# Reading a Binder Interface on C1q and TNF Related 1, One Substitution at a Time

The target is C1q and TNF related 1; the chain used here may be one domain of it.

Target sequence: LYRQNQSEKGDRGERGMQGKFGKTGVAGSRGHAGPKGQKGSVGAPGERCKSHYAAFSVGRKKPLHSNDYYQTLIFDTEFVNLYDHFNMFTGKFYCYVPGIYYFSLNVHTWNQKETYLHIMRNGVEVVILYAQVSDRSIMQSQSVMLELQEQDEVWVRLYKGERENAVFSDEYDTYITFSGHLIKYSGDP

Starting binder, a 64-residue minibinder: MERRLSDLSAEEVEKFKETARSYAEENGLEATEEDLEEILEVAVEAQVTDDDFEFLVDFRLRRR

Co-folded model of the target and the binder:
Amino acid sequence: LYRQNQSEKGDRGERGMQGKFGKTGVAGSRGHAGPKGQKGSVGAPGERCKSHYAAFSVGRKKPLHSNDYYQTLIFDTEFVNLYDHFNMFTGKFYCYVPGIYYFSLNVHTWNQKETYLHIMRNGVEVVILYAQVSDRSIMQSQSVMLELQEQDEVWVRLYKGERENAVFSDEYDTYITFSGHLIKYSGDP
Amino acid sequence: MERRLSDLSAEEVEKFKETARSYAEENGLEATEEDLEEILEVAVEAQVTDDDFEFLVDFRLRRR
């Protein structure tokens, strides 16, 4: 857990931006992503007319530097989130429709830093995204198909290693995205 | 790596809770003790930064 008050950003004026959007239409769209006790069990399960759809695409507009711990990559931008299967609060996709899924992770490297992330299924890393130290900042991607059972979680973490590992972003463009969708429902022949 | 809320000192826990309460007050949001405990649990497990903590606070409290 990152400690409070590190190099405090002087004034907390930036917090107002979230609050302003949150008290308008954005709050409505976020009302369906609950805490971890709501692994999508609230508001999302099995709508009768769309039982075989699952798709999300989320982004992040903030950098992240490694520390002594693995850090979950938290996303702050929502492009697609069918039935709220991706929980923006936990940073995890929760599987409600078992089947074969496609996932794609895109990041921007940070010059003079490594970039090393895991795509996780539950508590196990399944693939990595890794870029060695370079003089350039570039886009890197990793994708994988996974067969998931109901209640499986898929998420992304930044590998530990104090200040040597990072993903780049700025507040203007979305460089970091994580997306996934159902390819084949397990109940289909 | 496996940090849990119980691994924090009482002072650390209260400092995070007061940060979240201050955010809630400044933004006209209600925060119960249960809300704060849920936010902290997620934030510790995810090892979030201060900026991500603030996002989690805002997100959770507006979706009550």
């Amino acid at each position: 857990l990152y400690r409070q008050n590190q190099s405090e950003k002087g004034d907390r004026g930036e917090r107002g931006m979230q609050g302003k959007f949150g008290k308008t239409g954005v709050a409505g769209s976020r009302g369906h992503a609950g805490p971890k006790g709501q692994k999508g069990s609230v508001g999302a399960p099995g709508e009768r007319c769309k039982s075989h759809y699952a798709a999300f695409s989320v982004g992040r507009k903030k950098p992240l530097h490694s520390n002594d711990y693995y850090q979950t990559l938290i996303f702050d931008t929502e492009f697609v989130n069918l039935y709220d299967h991706f929980n923006m609060f936990t940073g995890k996709f929760y599987c409600y429709v078992p089947g074969i899924y496609y996932f794609s992770l895109n990041v921007h490297t940070w010059n003079q830093k490594e970039t090393y992330l895991h795509i996780m299924r539950n508590g196990v890393e399944v693939v990595i995204l890794y870029a060695q130290v370079s003089d350039r900042s570039i886009m890197q991607s990793q994708s994988v198909m996974l067969e998931l059972q109901e209640q499986d979680e898929v998420w992304v973490r930044l590998y530990k290693g104090e200040r040597e590992n990072a993903v780049f972003s700025d507040e203007y463009d979305t460089y970091i995205t994580f997306s996934g969708h159902l390819i084949k429902y397990s109940g289909d022949p | 790596m496996e940090r849990r809320l119980s691994d924090l000192s009482a002072e650390e826990v209260e400092k995070f809770k007061e940060t979240a309460r201050s955010y809630a007050e400044e933004n006209g949001l209600e925060a119960t003790e249960e809300d704060l405990e849920e936010i902290l649990e997620v934030a510790v497990e995810a090892q979030v930064t201060d900026d991500d903590f603030e996002f989690l606070v805002d997100f959770r409290l507006r979706r009550r």

The structures and the effects on binding described below were all computed by a structure prediction model; they are reasonable guesses, not measurements.

## The binder's edges and the surface around F89

The first variant carried E26R/D50E. E26 sat in the binder's helix 1 and D50 at the start of its helix 3, and neither had a steady contact with the target. The first substitution reversed a charge; the second kept the charge and lengthened the side chain. Taken alone, the E26R/D50E variant was predicted to bind the target about as tightly as the starting design, so the starting design remained the current lead. R26 and E50 found no steady target contact either, and the pose shifted a little. With both positions off the interface before and after, a small effect is what one would expect.

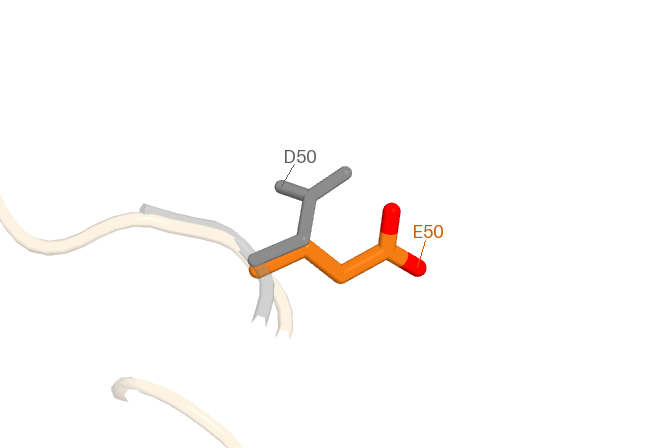
Close-up of D50E from the E26R/D50E variant, with the old side chain in gray and the new one in orange; target residues are blue in these views, but none is close enough to be drawn here. Dashes in these pictures mark polar contacts in a single prediction; the description keeps to bonds found in a majority of the models.

The next variant was F59->W, in helix 3 of the binder. In the current lead, F59 lay against three target residues: R30, M88 and F89. The substitution exchanged one aromatic side chain for a larger one. F59->W against the target: favorable, by prediction, and W59 was carried forward into a new current lead. W59 kept its contacts with the target's M88 and F89 but no longer touched R30, while the pose shifted. A likely reason is that the broader aromatic ring covers more of the nonpolar surface offered by M88 and F89.

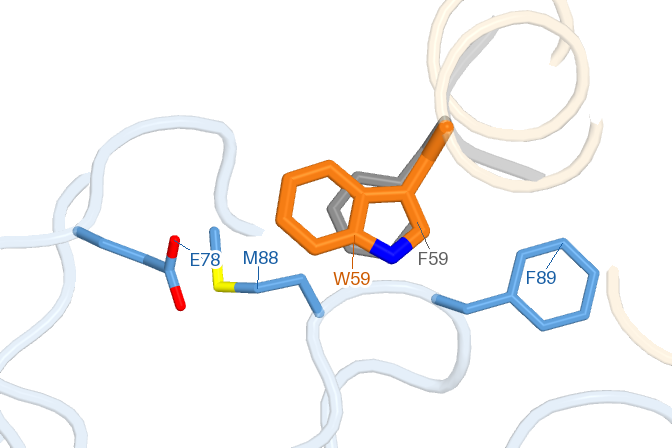
Close-up of F59W, with the target's E78, M88 and F89 drawn.

R4->L followed, in the loop at the binder's N-terminal end. R4 had no steady contact with the target, so this substitution removed a positive charge from a residue outside the interface. Where R4->L was made, this binder's predicted affinity was preserved, and the current lead stayed as it was. L4 made no steady contact either. The model did place the binder in a different pose, which contacts at position 4 cannot explain.

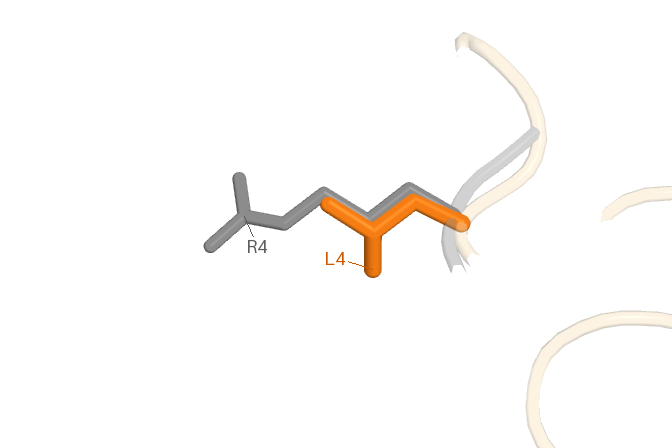
Close-up of R4L; no target residue is close enough to be drawn.

Then came V42->L, in helix 2. V42 rested against F89 and T90 of the target, and leucine is also nonpolar, only one carbon larger. Variant V42->L, scored against the target: a predicted loss in affinity, so V42 was kept. L42 still met F89 and T90, but the surroundings changed. The binder's E45 lost its salt bridge with K92, A46 lost its packing against T72, and the backbone hydrogen bond from D51 to K62 disappeared. The extra bulk probably disturbed a close fit, costing contacts at neighboring residues rather than at position 42 itself.

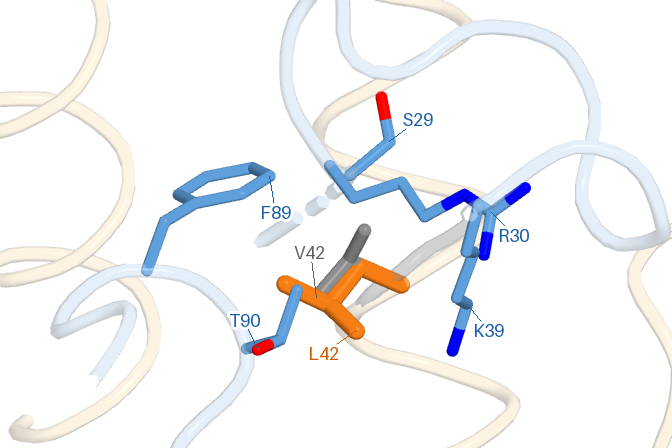
Close-up of V42L, with the target's S29, R30, K39, F89 and T90 drawn.

## The loop between helices 2 and 3

The next variant combined Q47->S/R63->N. Q47, in the loop after helix 2, lay against Y69 and Q71 of the target. R63, near the end of helix 3, had touched R30 in the starting design but had no steady contact in the current lead. One substitution shortened a polar side chain; the other removed a positive charge. With the current lead as the baseline, Q47->S/R63->N was predicted to raise affinity for the target, and both substitutions were carried forward. S47 kept only the contact with Q71, and N63 made no steady one. E45's salt bridge with K92 and A46's packing against T72 were also missing from this pose, so the contacts do not explain the gain. Nor can it be assigned to either substitution, since they were made together.

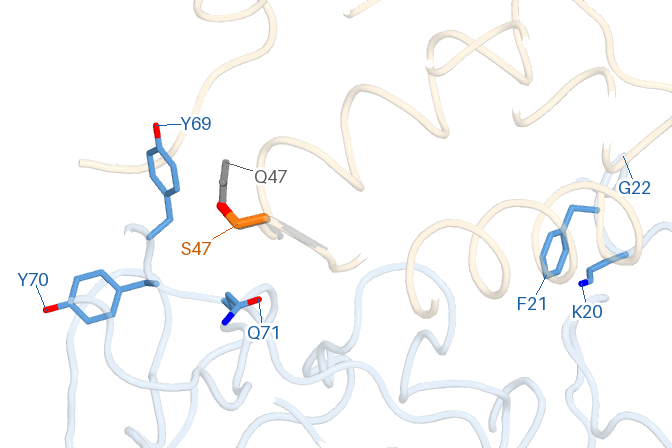
Close-up of Q47S, with the target's K20, F21, G22, Y69, Y70 and Q71 drawn.

Next was N27->K/V48->F. N27, in helix 1, had no steady target contact, while V48, in the same loop as S47, made only a slight one with I74. The pair added a positive charge at one site and a large aromatic ring at the other. Scoring of N27->K/V48->F against the target placed it far below the current lead, again as a prediction, and neither substitution was kept. K27 remained without a steady contact, and F48 grazed Q71 instead of I74. The side chain of S47 gained a hydrogen bond to the backbone of Y70, but E38 in helix 2 lost its contact with F89. The bulky ring may have fitted poorly in the loop, though this pair cannot separate its effect from that of K27.

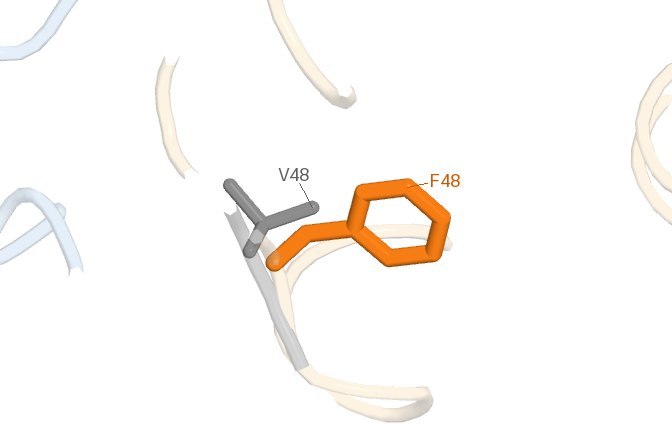
Close-up of V48F; no target residue is close enough to be drawn.

The E38->I/T49->N variant changed helix 2 and the loop together. E38 lay against the target's F89, a charged side chain beside an aromatic ring. T49 had light contacts with L64 and Q71. Taken alone, the E38->I/T49->N variant was predicted to bind the target more tightly than the current lead, and both substitutions were carried forward. I38 stayed against F89, and N49 added a light contact with R60 to those with L64 and Q71. A nonpolar isoleucine should suit F89 better than a charged glutamate, which offers one plausible reason, but N49 may have contributed as well.

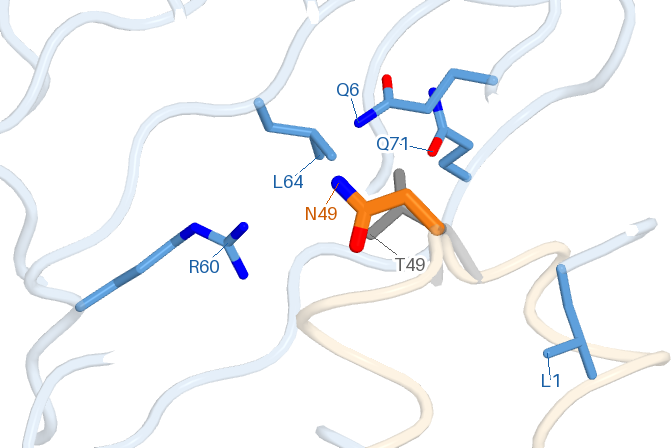
Close-up of T49N, with the target's L1, Q6, R60, L64 and Q71 drawn.

## Position 59, facing M88 and F89

V48->I/W59->H returned to two positions already seen. V48 had slight contacts with Q71 and I74 of the target, and W59 lay against M88 and F89. The variant made the loop residue slightly larger and replaced tryptophan with a smaller, more polar ring. V48->I/W59->H against the target: strongly unfavorable, by prediction, and the current lead kept V48 and W59. I48 settled more firmly against I74, but H59 touched only M88, and the pose was different. Losing the nonpolar contact with F89 is a likely part of the cost, although the change at position 48 was present too.

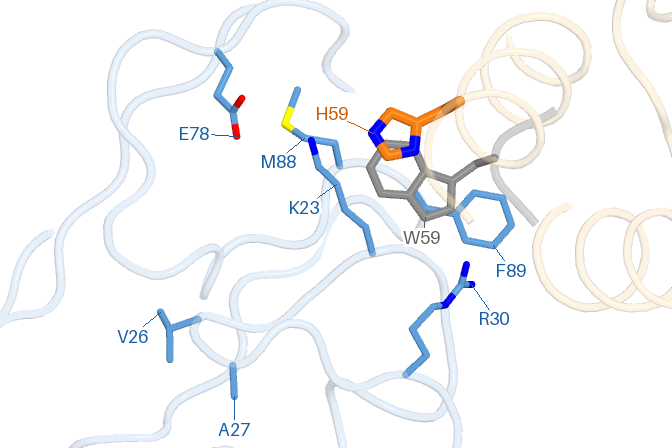
Close-up of W59H, with the target's K23, V26, A27, R30, E78, M88 and F89 drawn.

In V44->F/W59->R, the first substitution fell in helix 2, at a residue with no steady target contact, and the second again replaced the tryptophan that met M88 and F89. Valine became a large aromatic residue, and tryptophan a long, positively charged one. Where V44->F/W59->R was made, this binder's predicted affinity slipped by a large margin, and neither substitution was kept. F44 still had no steady contact, R59 reached M88 but not F89, and the pose differed. A charged side chain is a poor substitute for an aromatic one on a nonpolar surface, but F44 may share the responsibility.

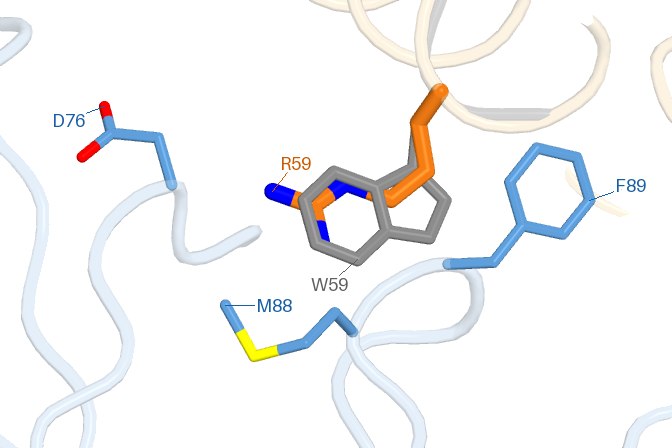
Close-up of W59R, with the target's D76, M88 and F89 drawn.

W59->Y changed position 59 by itself. The starting point was the same, W59 against M88 and F89, and the replacement was a smaller aromatic ring carrying a hydroxyl group. Variant W59->Y, scored against the target: no predicted change in affinity, and W59 stayed in the current lead. Y59 kept both contacts, while the side chain of S47 gained a hydrogen bond to the backbone of Y70. The likely reason is that tyrosine, still aromatic, preserves the contact with both M88 and F89.

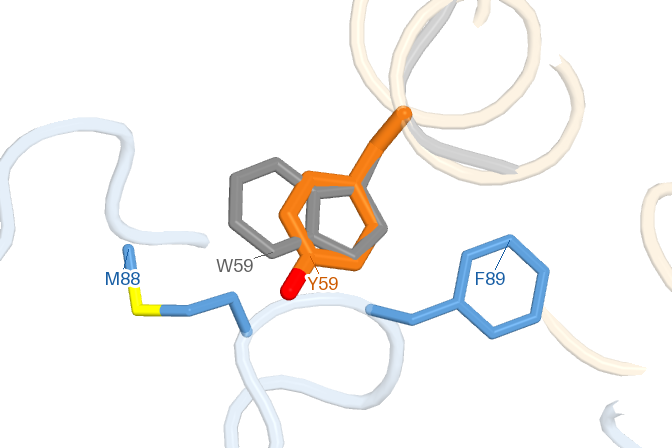
Close-up of W59Y, with the target's M88 and F89 drawn.

## The acidic start of helix 3

Y23->M/D50->T joined a helix 1 residue without steady target contact to D50, which only brushed Q4 of the target. Methionine replaced an aromatic residue, and threonine removed a negative charge. With the current lead as the baseline, Y23->M/D50->T was predicted to keep affinity for the target at that level, and neither substitution was adopted. M23 remained without a steady contact, T50 moved against K20, and E45 regained its salt bridge with K92. These new contacts brought no predicted net gain; the contacts alone do not say why.

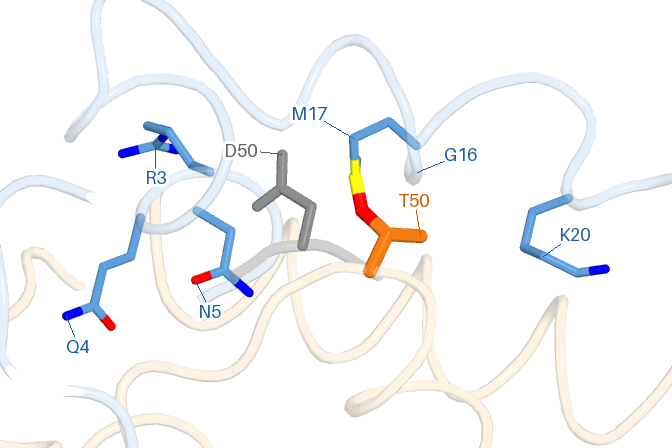
Close-up of D50T, with the target's R3, Q4, N5, G16, M17 and K20 drawn.

Two residues further along helix 3 came D52->F. D52 formed salt bridges with R60 and K62 of the target and also lay against I74. Phenylalanine removed the negative charge and put a large nonpolar ring in its place. Scoring of D52->F against the target placed it far below the current lead, as a prediction, and D52 was kept. The model could not settle on a reliable pose for the variant, so its new contacts cannot be read. The likely reason is the loss of a negative charge facing two positively charged target residues.

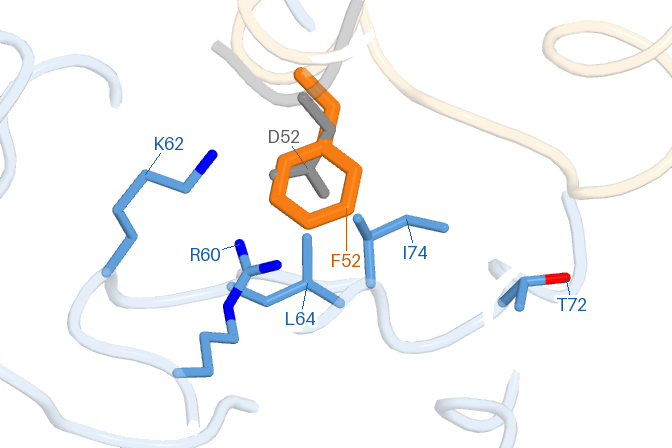
Close-up of D52F, with the target's R60, K62, L64, T72 and I74 drawn.

D50->L/E54->L removed two negative charges from helix 3. D50 had its slight contact with Q4, and E54 had no steady target contact. Taken alone, the D50->L/E54->L variant was predicted to bind the target about as tightly as the current lead, which was left unchanged. Neither leucine made a steady contact. Elsewhere, E45 formed its salt bridge with K92, and the backbone of S47 made a hydrogen bond to N67. Since neither original side chain was a steady part of the interface, the small effect is unsurprising.

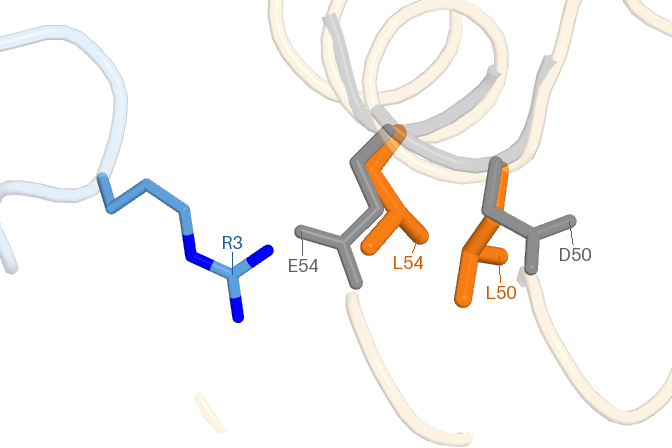
Close-up of D50L and E54L, with the target's R3 drawn.

D51->E lay between those acidic neighbors. D51 made a hydrogen bond to K62 through its backbone, and glutamate kept the same charge on a longer side chain. D51->E against the target: no predicted effect, and D51 stayed. In the shifted pose that hydrogen bond was gone, and E51 made only a light contact with K62. Keeping a negative charge near the lysine may have helped offset the loss.

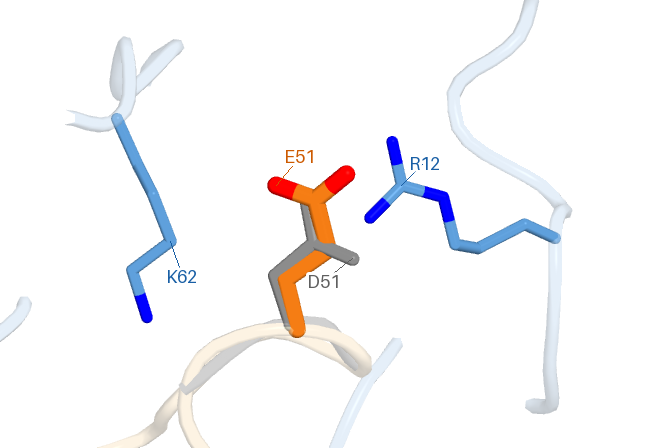
Close-up of D51E, with the target's R12 and K62 drawn.

## Helix 2 away from the target, and the middle of helix 3

E2->H/A43->L combined the binder's N-terminal loop with helix 2. Neither E2 nor A43 had a steady target contact. Histidine replaced an acidic residue, and leucine replaced a much smaller one. Where E2->H/A43->L was made, this binder's predicted affinity slipped by a large margin, and both original residues were kept. H2 and L43 also lacked steady contacts. The variant gained the E45 salt bridge with K92 and a backbone hydrogen bond from S47 to N67, while S47 lost its contact with Q71. Those changes do not account for so large a drop, and the pair leaves its source open.

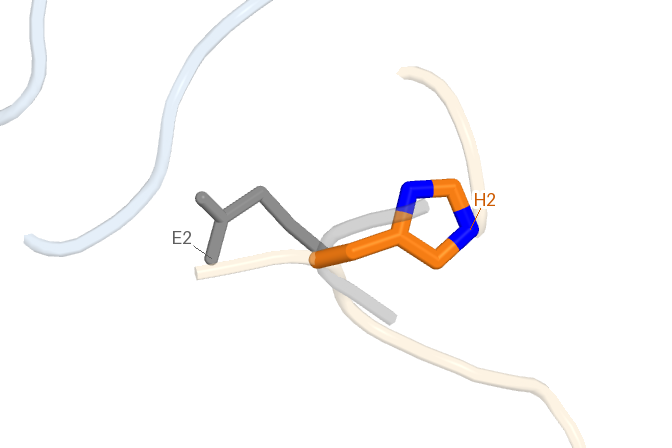
Close-up of E2H; no target residue is close enough to be drawn.

The last variant was L56->E/N63->R. L56, in the middle of helix 3, lay against I74 and F89 of the target, while N63 lightly touched K36. The pair put a negative charge in place of a nonpolar side chain and restored the arginine found at position 63 in the starting design. Variant L56->E/N63->R, scored against the target: a large predicted loss in affinity, and neither substitution was kept. No dependable pose emerged, so the new contacts are unknown. Placing a charge against I74 and F89 is a likely cause, though R63 cannot be excluded.

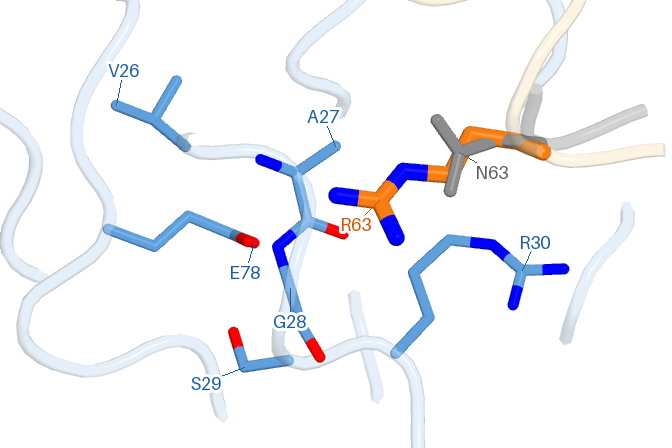
Close-up of N63R, with the target's V26, A27, G28, S29, R30 and E78 drawn.

The final lead therefore carried E38->I, Q47->S, T49->N, F59->W and R63->N, and was predicted to bind far more tightly than the starting design.

Final binder sequence: MERRLSDLSAEEVEKFKETARSYAEENGLEATEEDLEIILEVAVEASVNDDDFEFLVDWRLRNR

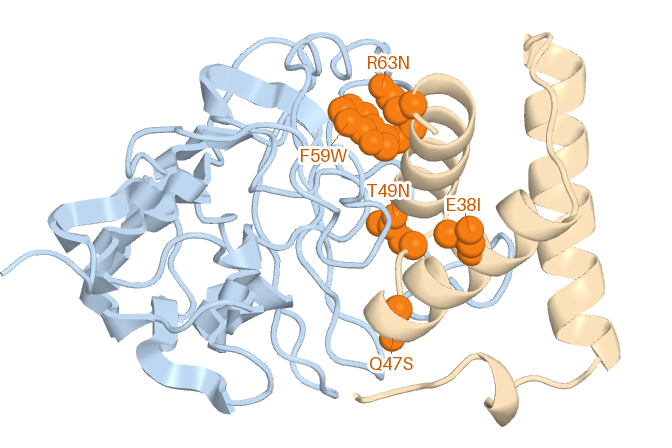
The whole final complex, with the target in pale blue, the binder in pale orange and the side chains that differ from the start shown as orange spheres.

## What this target wants from a binder

The predictions favor a nonpolar surface on the binder facing the target's F89, M88 and I74. Position 59 is the best explored: tryptophan was predicted to beat phenylalanine, and tyrosine to match tryptophan. Histidine and arginine appeared only in variants that fell far behind, each with a second substitution, so the case against them is strong but not isolated. An aromatic residue is the favored choice. Nonpolar side chains also suit positions 38, 42 and 56, with valine favored over leucine at 42; the evidence at 38 and 56 comes from paired substitutions.

The target's R60 and K62 call for a negative charge at position 52, where replacing aspartate with phenylalanine alone was predicted to be very costly. Acidity is not equally valuable all along the helix: position 50 tolerated several kinds of side chain, and position 51 accepted either acidic residue.

In the loop, serine at 47 and asparagine at 49 belong to the favored design, but their separate contributions are unknown. Both larger replacements for V48 came in variants predicted to be much weaker, so keeping valine there is the cautious choice. The same caution applies to A43, despite its lack of target contact.

Finally, a gained contact is not a gained advantage. The salt bridge between the binder's E45 and the target's K92 appeared in variants predicted to be level with the lead and in one far below it. The predictions favor protecting the aromatic and nonpolar contacts and the charge at D52 before pursuing extra polar contacts at the edge.